# Mutational series of a nanobody designed against a viral 5' nucleotidase

The target was a 5' nucleotidase from a viral metagenome.

Target sequence: MLVEVLPEMTIVMPKIDDLFSKDKWLKRICIDIDGCLCEYNFPKIVRDFFGVDLSAQAIFAYDLADVLGVAPSLINTMFKEQVYGKPNFVEGAIATLKEWESNGYELVIYSNRVKYMGYKGLARWLVDWQIPFSGIDEGQSEYDVHIDDSPSKLMATDSKLKLLFRQPWNTRCVNITGKLRRVRSWEEIRDVCSLLDA

Starting nanobody (VHH), numbered sequentially along the chain: EVQLLESGGGLVQPGGSLRLSCAASGFRVIGFRMSWVRQAPGKGPEWVSGIDAVDGNTYYADSVKGRFTISRDNSKNTLYLQMNSLRAEDTAVYYCARALTVTSLFSFGYRGQGTLVTVSS

Co-folded model of the target and the binder:
């Protein structure tokens, strides 16, 4: 009986592309923080800190320092006093990001927080709370998925799938067309995004 | 669209110097961990140097420590590799790479086309 001759083990030199995630697992997800990963009563926080009544829509639709006519450093003080030490994470959000990181997803943070904390302050906060991320950007890239509570930010990015995280300020009279879907929870986000893996 | 464009390679004598550049577009270099990776003919790829997102801490492979310096210019959205005291063993194609995660040294989402550095008499 002839036994099949196995080839000698050949030393296979890795190629440069072996260091890179290949198309199968490279999902690029753009994620907002406030109103998606974290929830706060921002109208109350702004009222308590500045004495000004702003709707949640105004706070999330525009640059807060510009709307209030104050220096960005003062917005940063409000965040330091009212937000950074006590994040209120949405159920399942962080666990989902950790699962996506383990599956090779690229998790890009796109948040107005960068204007007030700077890149260094925001990166430090993400690390301190063990939030996985690949980088921090300004929404100018191409994405597979963008998750945000702001319809205008969702429509402004180049993203294949736009997930509007449901919040009290974005439920009425929102005209949603095309690639945009409403989601109510991170469980729904996981369900919709699992279809991209198939 | 994410793009990385390397330049500055060429032929140089042993002991010489070169400065490689990587012009980035479609993202902000400051927000990501960036690296230089090289591959010599007939060898596997080798991570050379990295710079952390935001904080800008720098890291070097033992083979290049003290000779190479990674840096970035955030206003020009450009990554650099200053290579001094070049040796024949530094001959390779050099790639600018964006890391897949802020904690990974060796997993990358994007690279450029590479620039050839030849160190030869």
């Amino acid at each position: 009986m002839l036994v099949e001759v196995l080839p000698e083990m050949t030393i296979v030199m890795p190629k440069i592309d072996d260091l890179f995630s290949k198309d199968k697992w490279l999902k690029r997800i753009c994620i907002d923080i406030d109103g998606c990963l974290c929830e706060y009563n921002f109208p109350k926080i702004v009222r308590d800190f500045f004495g000004v009544d702003l709707s949640a829509q105004a706070i999330f639709a525009y640059d807060l320092a510009d709307v209030l006519g104050v220096a960005p450093s003062l917005i940063n003080t409000m965040f330091k006093e009212q937000v950074y030490g006590k994040p209120n994470f949405v159920e399942g959000a962080i666990a989902t990001l950790k699962e996506w990181e383990s599956n090779g997803y690229e998790l890009v943070i796109y948040s107005n927080r960068v204007k007030y904390m700077g890149y260094k302050g925001l990166a430090r906060w993400l690390v301190d709370w063990q939030i996985p991320f690949s980088g921090i950007d300004e929404g100018q890239s191409e994405y597979d998925v963008h998750i945000d509570d702001s319809p205008s930010k969702l429509m402004a990015t180049d993203s294949k799938l736009k997930l509007l995280f449901r919040q009290p300020w974005n439920t009425r009279c929102v005209n949603i067309t095309g690639k945009l879907r409403r989601v109510r929870s991170w469980e729904e986000i996981r369900d919709v995004c699992s279809l991209l893996d198939a | 669209e994410v793009q990385l464009l390397e330049s500055g390679g060429g032929l140089v004598q042993p002991g010489g110097s070169l400065r490689l550049s990587c012009a980035a577009s479609g993202f902000r270099v400051i927000g990501f961990r960036m690296s230089w990776v090289r591959q010599a003919p007939g060898k596997g790829p080798e991570w050379v140097s990295g710079i952390d997102a935001v904080d800008g801490n720098t890291y070097y492979a033992d083979s290049v420590k003290g000779r190479f310096t990674i840096s970035r210019d955030n206003s020009k959205n450009t990554l650099y590799l200053q290579m001094n005291s070049l040796r024949a063993e530094d001959t390779a194609v050099y790639y600018c790479a964006r890391a897949l995660t802020v904690t990974s040294l060796f997993s990358f989402g994007y690279r450029g086309q590479g620039t050839l550095v030849t160190v030869s008499s």

All binding outcomes were judged from predicted structures, so structures and outcomes alike were computed rather than measured.

## 1. F32Y+L100R+T103S

Given F32Y+L100R+T103S, the model expected improved binding, and this variant became the working design. The starting nanobody had not docked reliably. Now Tyr32 in CDR1 lay against target Ser134, Gly135 and Asp137, hydrogen bonding to the last. In CDR3, Arg100 rested on target Trp25, while Ser103 made no lasting contact. No single mutation could be credited.

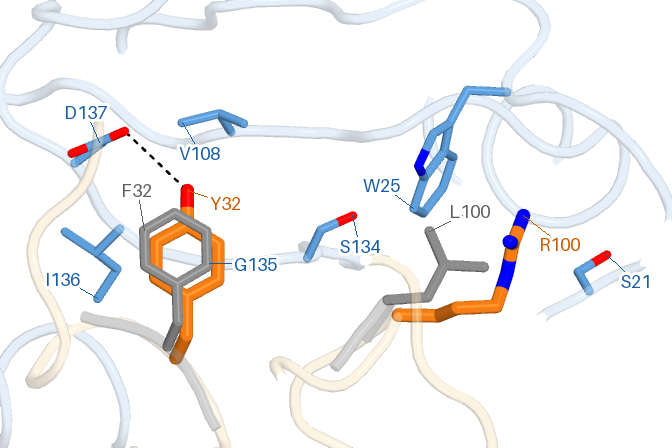
F32Y and L100R with target residues including Trp25, Ser134 and Asp137 (old side chains gray, new ones orange, target blue). Only one of the repeated predictions is pictured each time, with dashes for its possible hydrogen bonds; the description keeps to bonds found in a majority of the models.

## 2. R100F

Adding R100F was predicted to weaken binding, and Arg100 was kept. Phenylalanine left target Trp25 for Leu19 and Phe20, and the nanobody shifted. Despite some new packing elsewhere, binder Arg28 lost its backbone hydrogen bond to target Asp137 and its contact with Glu138. Reaching the hydrophobic patch may have cost CDR1 part of its hold.

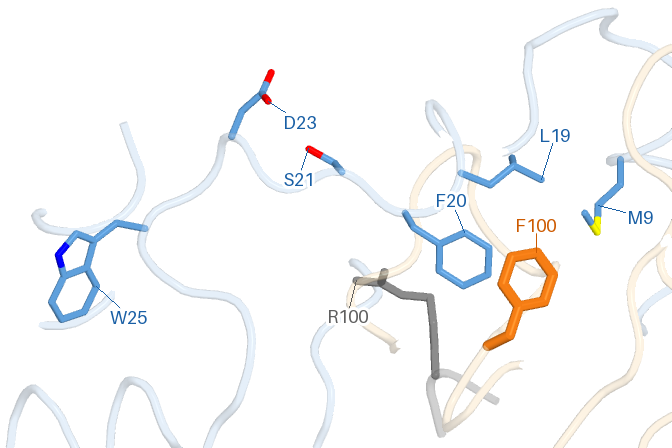
R100F with target residues including Leu19, Phe20 and Trp25.

## 3. T101N

T101N in CDR3 had a roughly neutral influence on predicted binding and was not adopted. Threonine had only grazed target Glu101, Phe133 and Ser134. Asparagine settled against Ser134, while framework Pro45 lost contact with target Lys15. Another small polar residue thus appeared acceptable here.

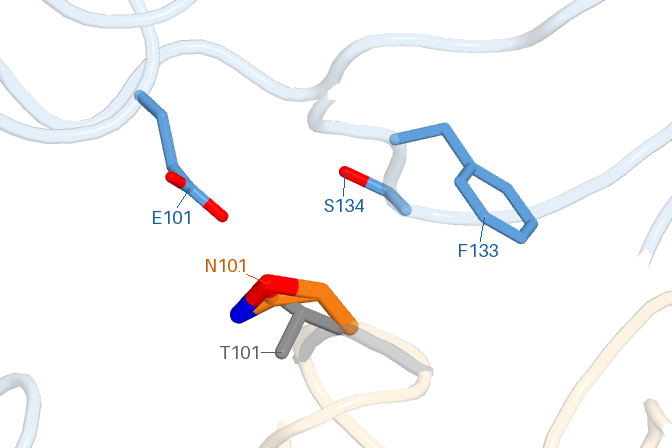
T101N with target Glu101, Phe133 and Ser134.

## 4. R28G+Y32K+V54W

With R28G+Y32K+V54W, expected binding was greatly diminished, and the variant was dropped. Binder Arg28 had engaged target Tyr119, Asp137 and Glu138, Tyr32 had covered the target strand around Gly135, and Val54 in CDR2 had touched target Arg124. No reliable pose remained. Lost CDR1 packing and added CDR2 bulk were both plausible causes.

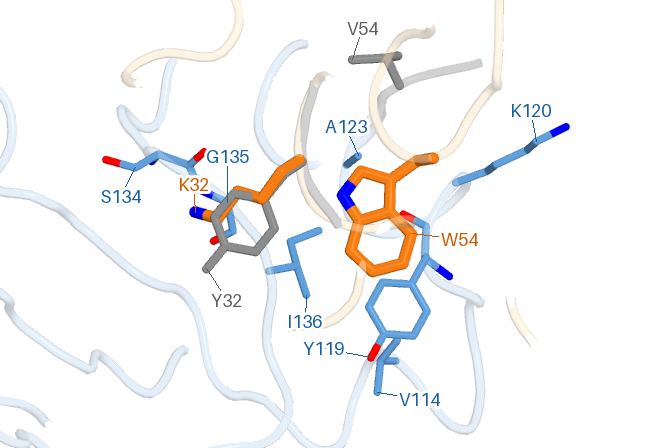
Y32K and V54W laid onto the earlier pose, with target residues including Tyr119, Ala123 and Gly135.

## 5. R98K

Introducing R98K was predicted to make binding much weaker, so Arg98 stayed. This CDR3 arginine had formed a salt bridge with target Glu106 despite the like charge of target Arg28 nearby. With lysine, the nanobody could not be placed with confidence, suggesting that the reach or hydrogen-bonding geometry of arginine mattered beyond its charge.

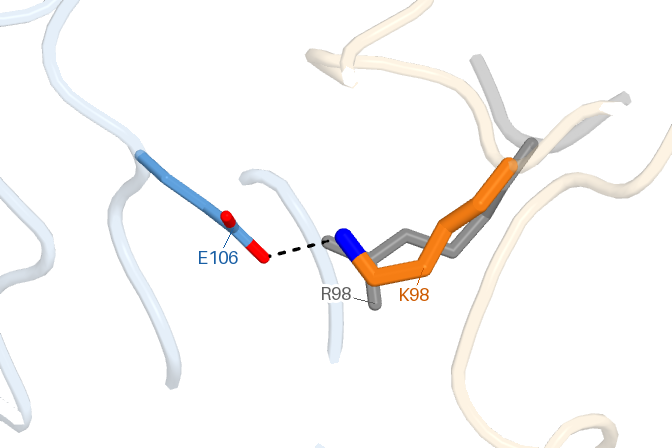
R98K with target Glu106.

## 6. I30F

I30F in CDR1 strongly disfavored modelled binding and was discarded. Ile30 had leaned on Tyr119 in a target helix, whereas the variant lacked a dependable pose. Both side chains are hydrophobic, so the larger, rigid ring may have been a poor fit.

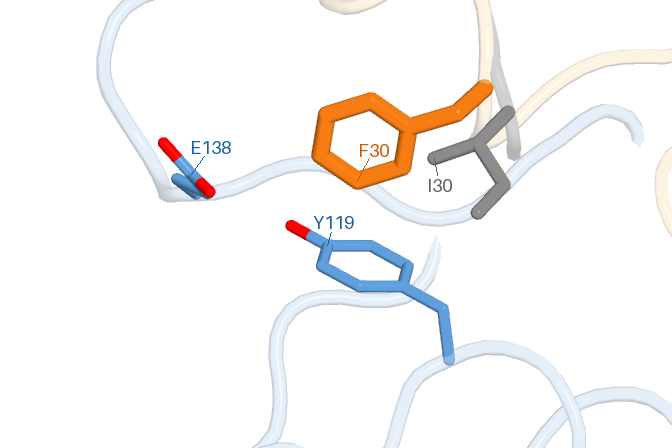
I30F with target Tyr119 and Glu138.

## 7. T101I

Given T101I, the model expected diminished binding, and Thr101 was retained. Threonine had made only glancing contact with target Glu101, Phe133 and Ser134, yet isoleucine left the docking uncertain. Since asparagine had been tolerated, this site beside a target carboxylate probably preferred a polar side chain.

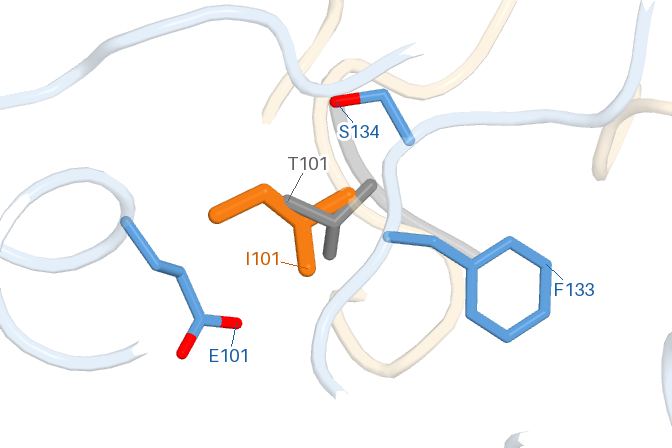
T101I with target Glu101, Phe133 and Ser134.

## 8. V54D+R100E+Y110I

Adding V54D+R100E+Y110I was predicted to weaken binding sharply, and none was kept. Val54 had contacted target Arg124, Arg100 had contacted target Trp25, and Tyr110 in CDR3 had hydrogen bonded to target Arg28 and Glu106. The variant had no credible pose. Isoleucine lacks the hydroxyl of tyrosine, but that loss could not be separated from the two new negative charges.

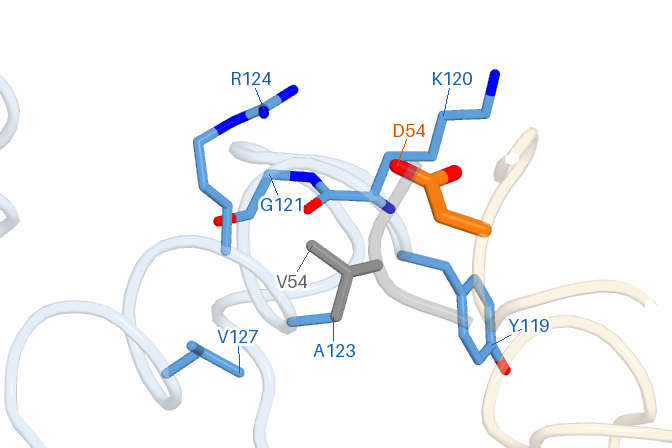
V54D laid onto the earlier pose, with target residues including Lys120, Ala123 and Arg124.

## 9. I30E

I30E strongly disfavored binding in the model and was rejected. The packing of Ile30 against target Tyr119 gave way to an uncertain complex, perhaps because a carboxylate is costly to bury against an aromatic ring. Together with I30F, this suggested that both hydrophobicity and shape mattered.

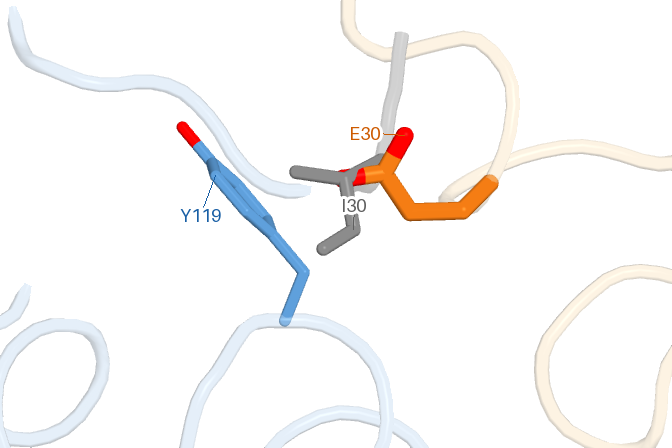
I30E with target Tyr119.

## 10. F27H+V54W+Y110I

With F27H+V54W+Y110I, expected binding was much poorer, and the working design stood. Phe27 in CDR1 had merely brushed target Asp137 and Gln140, whereas Val54 had packed against target Arg124 and Tyr110 had bonded to target Arg28 and Glu106. The variant did not dock convincingly. V54W and Y110I had each appeared in another unfavorable combination, but neither was isolated.

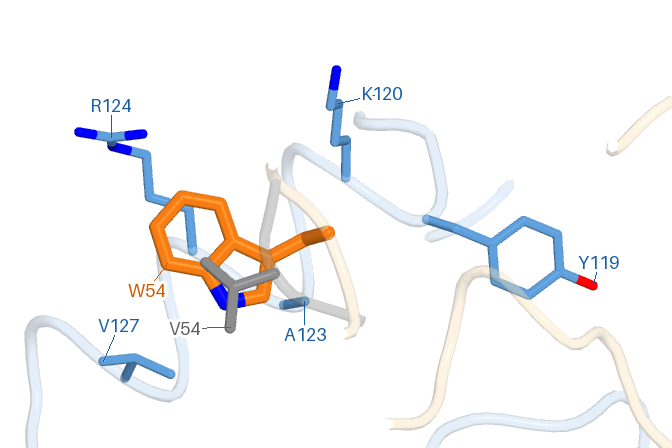
V54W with target residues including Ala123, Arg124 and Val127.

## 11. G56D

Adding G56D was predicted to tighten binding, and it was carried forward. Gly56 in CDR2 had scarcely reached target Lys120, but aspartate packed against that helical residue and formed a salt bridge, the likely source of the gain. The backbone of binder Gly26 also gained a hydrogen bond to target Ser141, and Val54 reached target Ala123, although Pro45 parted from target Lys15.

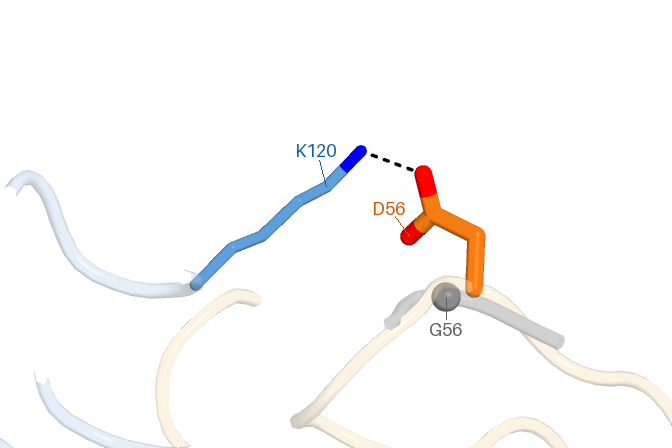
G56D with target Lys120.

## 12. G31M+V54M+D55Y

G31M+V54M+D55Y strongly disfavored predicted binding and was set aside. Gly31 had shared a backbone-to-backbone hydrogen bond with target Ile136, Val54 had sat against target Ala123 and Arg124, and Asp55 had formed a salt bridge with that arginine. No trustworthy pose survived. Crowding at the target strand or helix, or loss of the charge pair, could each have contributed.

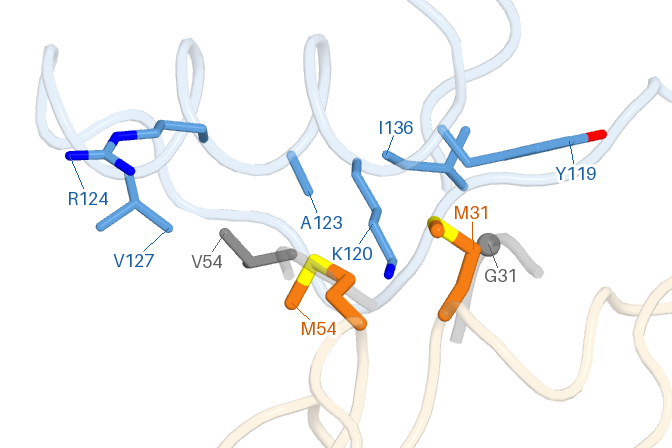
V54M and G31M with target residues including Ala123, Arg124 and Ile136.

## 13. R98K with Asp56 present

Given R98K in the updated working design, the model expected diminished binding, and Arg98 was again kept. This time the complex held, and lysine preserved the salt bridge to target Glu106, though close to the positive target Arg28. Binder Tyr110 lost its hydrogen bond to Glu106, and binder Arg28 left target Glu138. New contacts from binder Pro45 and Thr101 apparently did not compensate.

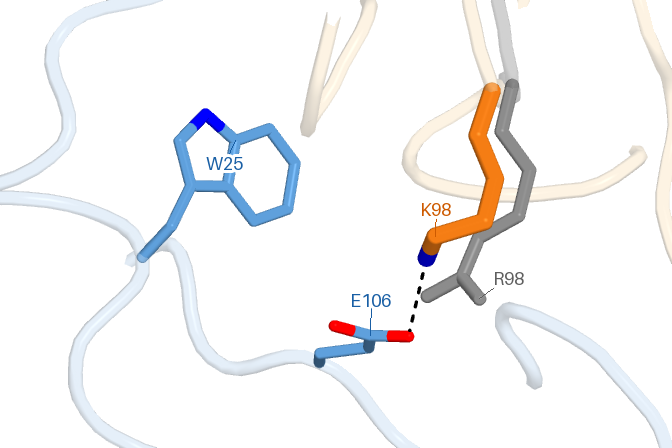
R98K with target Trp25 and Glu106.

## 14. Y32F

Introducing Y32F was predicted to make binding tighter, and this return to the starting residue entered the working design. Phenylalanine gave up the hydrogen bond to target Asp137 but kept the packing against Ser134, Gly135 and Asp137 and added target Val108. Nonpolar contact with these strands seemed worth more than the hydroxyl, hinting that the gain in variant 1 had come from its CDR3 mutations.

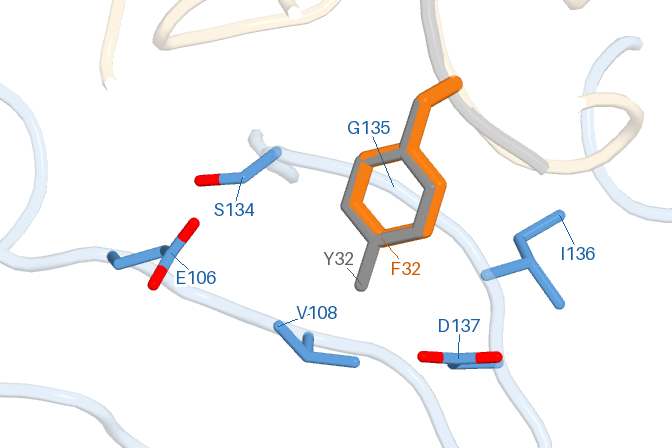
Y32F with target residues including Val108, Gly135 and Asp137.

## 15. G109R

G109R in CDR3 was about neutral for modelled binding and was not retained. Glycine had lightly touched target Trp25. Arginine found no favorable partner and lay near the like-charged target Arg28, while binder Tyr110 lost its packing against Trp25. The position appeared to tolerate a long side chain without benefiting.

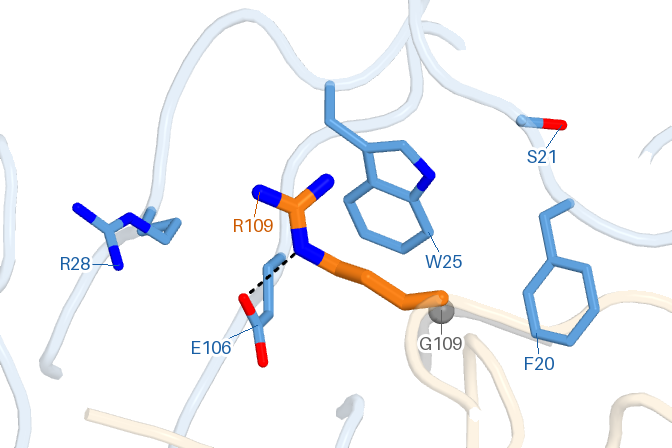
G109R with target residues including Trp25, Arg28 and Glu106.

## 16. R33N

Given R33N, the model expected improved binding, and the mutation was adopted. Neither residue at this CDR1 position made a persistent target contact. However, binder Thr101 gained hydrogen bonds to target Glu101 and the backbone of target Phe133. The effect was probably indirect, with the smaller, neutral residue perhaps letting CDR3 settle against the target.

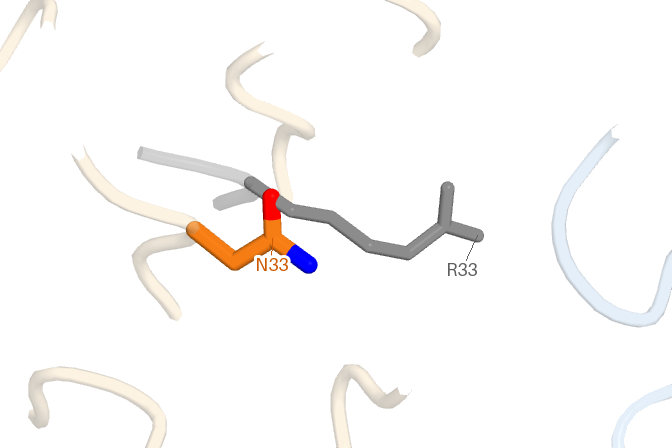
R33N, with no target residue close enough to be drawn.

## 17. V54Q

Adding V54Q was predicted to make binding far weaker, so Val54 remained. Glutamine kept contact with target Ala123 but exchanged Arg124 for Val127, and framework Trp47 lost target Met13. A compact hydrophobic residue seemed to suit this helix better, although these modest changes did not fully explain so large a drop.

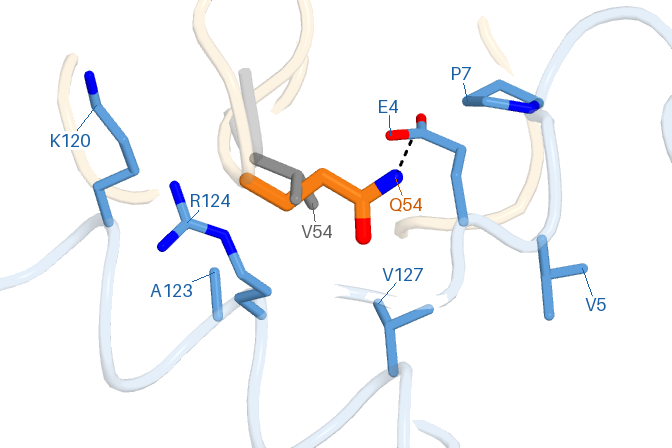
V54Q with target residues including Ala123, Arg124 and Val127.

## 18. D55E

D55E in CDR2 had little influence on predicted binding, and Asp55 was kept. Glutamate maintained the salt bridge with target Arg124 and added packing against it as the pose shifted. Either length of acidic side chain appeared able to serve.

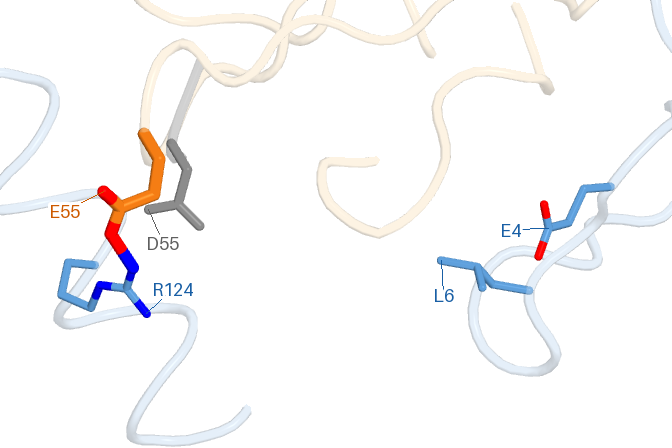
D55E with target Glu4, Leu6 and Arg124.

## Final design and target preferences

The best design was variant 16, which differed from the start by R33N+G56D+L100R+T103S. It was predicted to bind far better than the starting nanobody, with a confidently modelled interface.

Final sequence: EVQLLESGGGLVQPGGSLRLSCAASGFRVIGFNMSWVRQAPGKGPEWVSGIDAVDDNTYYADSVKGRFTISRDNSKNTLYLQMNSLRAEDTAVYYCARARTVSSLFSFGYRGQGTLVTVSS

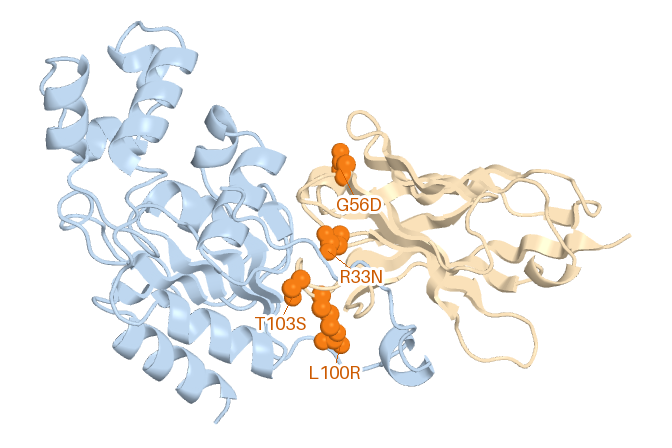
The final complex, with the target pale blue, the binder pale orange and side chains that differ from the start as orange spheres.

The predictions favored a CDR1 lying along the target strand from Gly135 to Asp137, held by backbone hydrogen bonds from binder Arg28 and Gly31. They preferred a nonpolar ring at binder position 32, isoleucine at 30 against target Tyr119, and asparagine over arginine at 33. In CDR2, they favored compact Val54 against the target helix, followed by acidic residues at 55 and 56 to pair with target Arg124 and Lys120.

In CDR3, the favored arrangement placed Arg98 and Tyr110 at target Glu106, Arg100 on target Trp25, and a small polar residue at 101, beside a backbone pairing of Val102 with target Phe133. Binder Pro45, Trp47, Tyr95, Phe106 and Phe108 covered hydrophobic target residues between Met13 and Phe20, although these binder positions were not varied.

The predictions disfavored phenylalanine or glutamate at binder position 30, glutamine at 54, lysine at 98, phenylalanine at 100 and isoleucine at 101. Replacements of binder Phe27, Arg28, Gly31 and Tyr110 appeared only in unfavorable combinations, so their individual costs remained unresolved.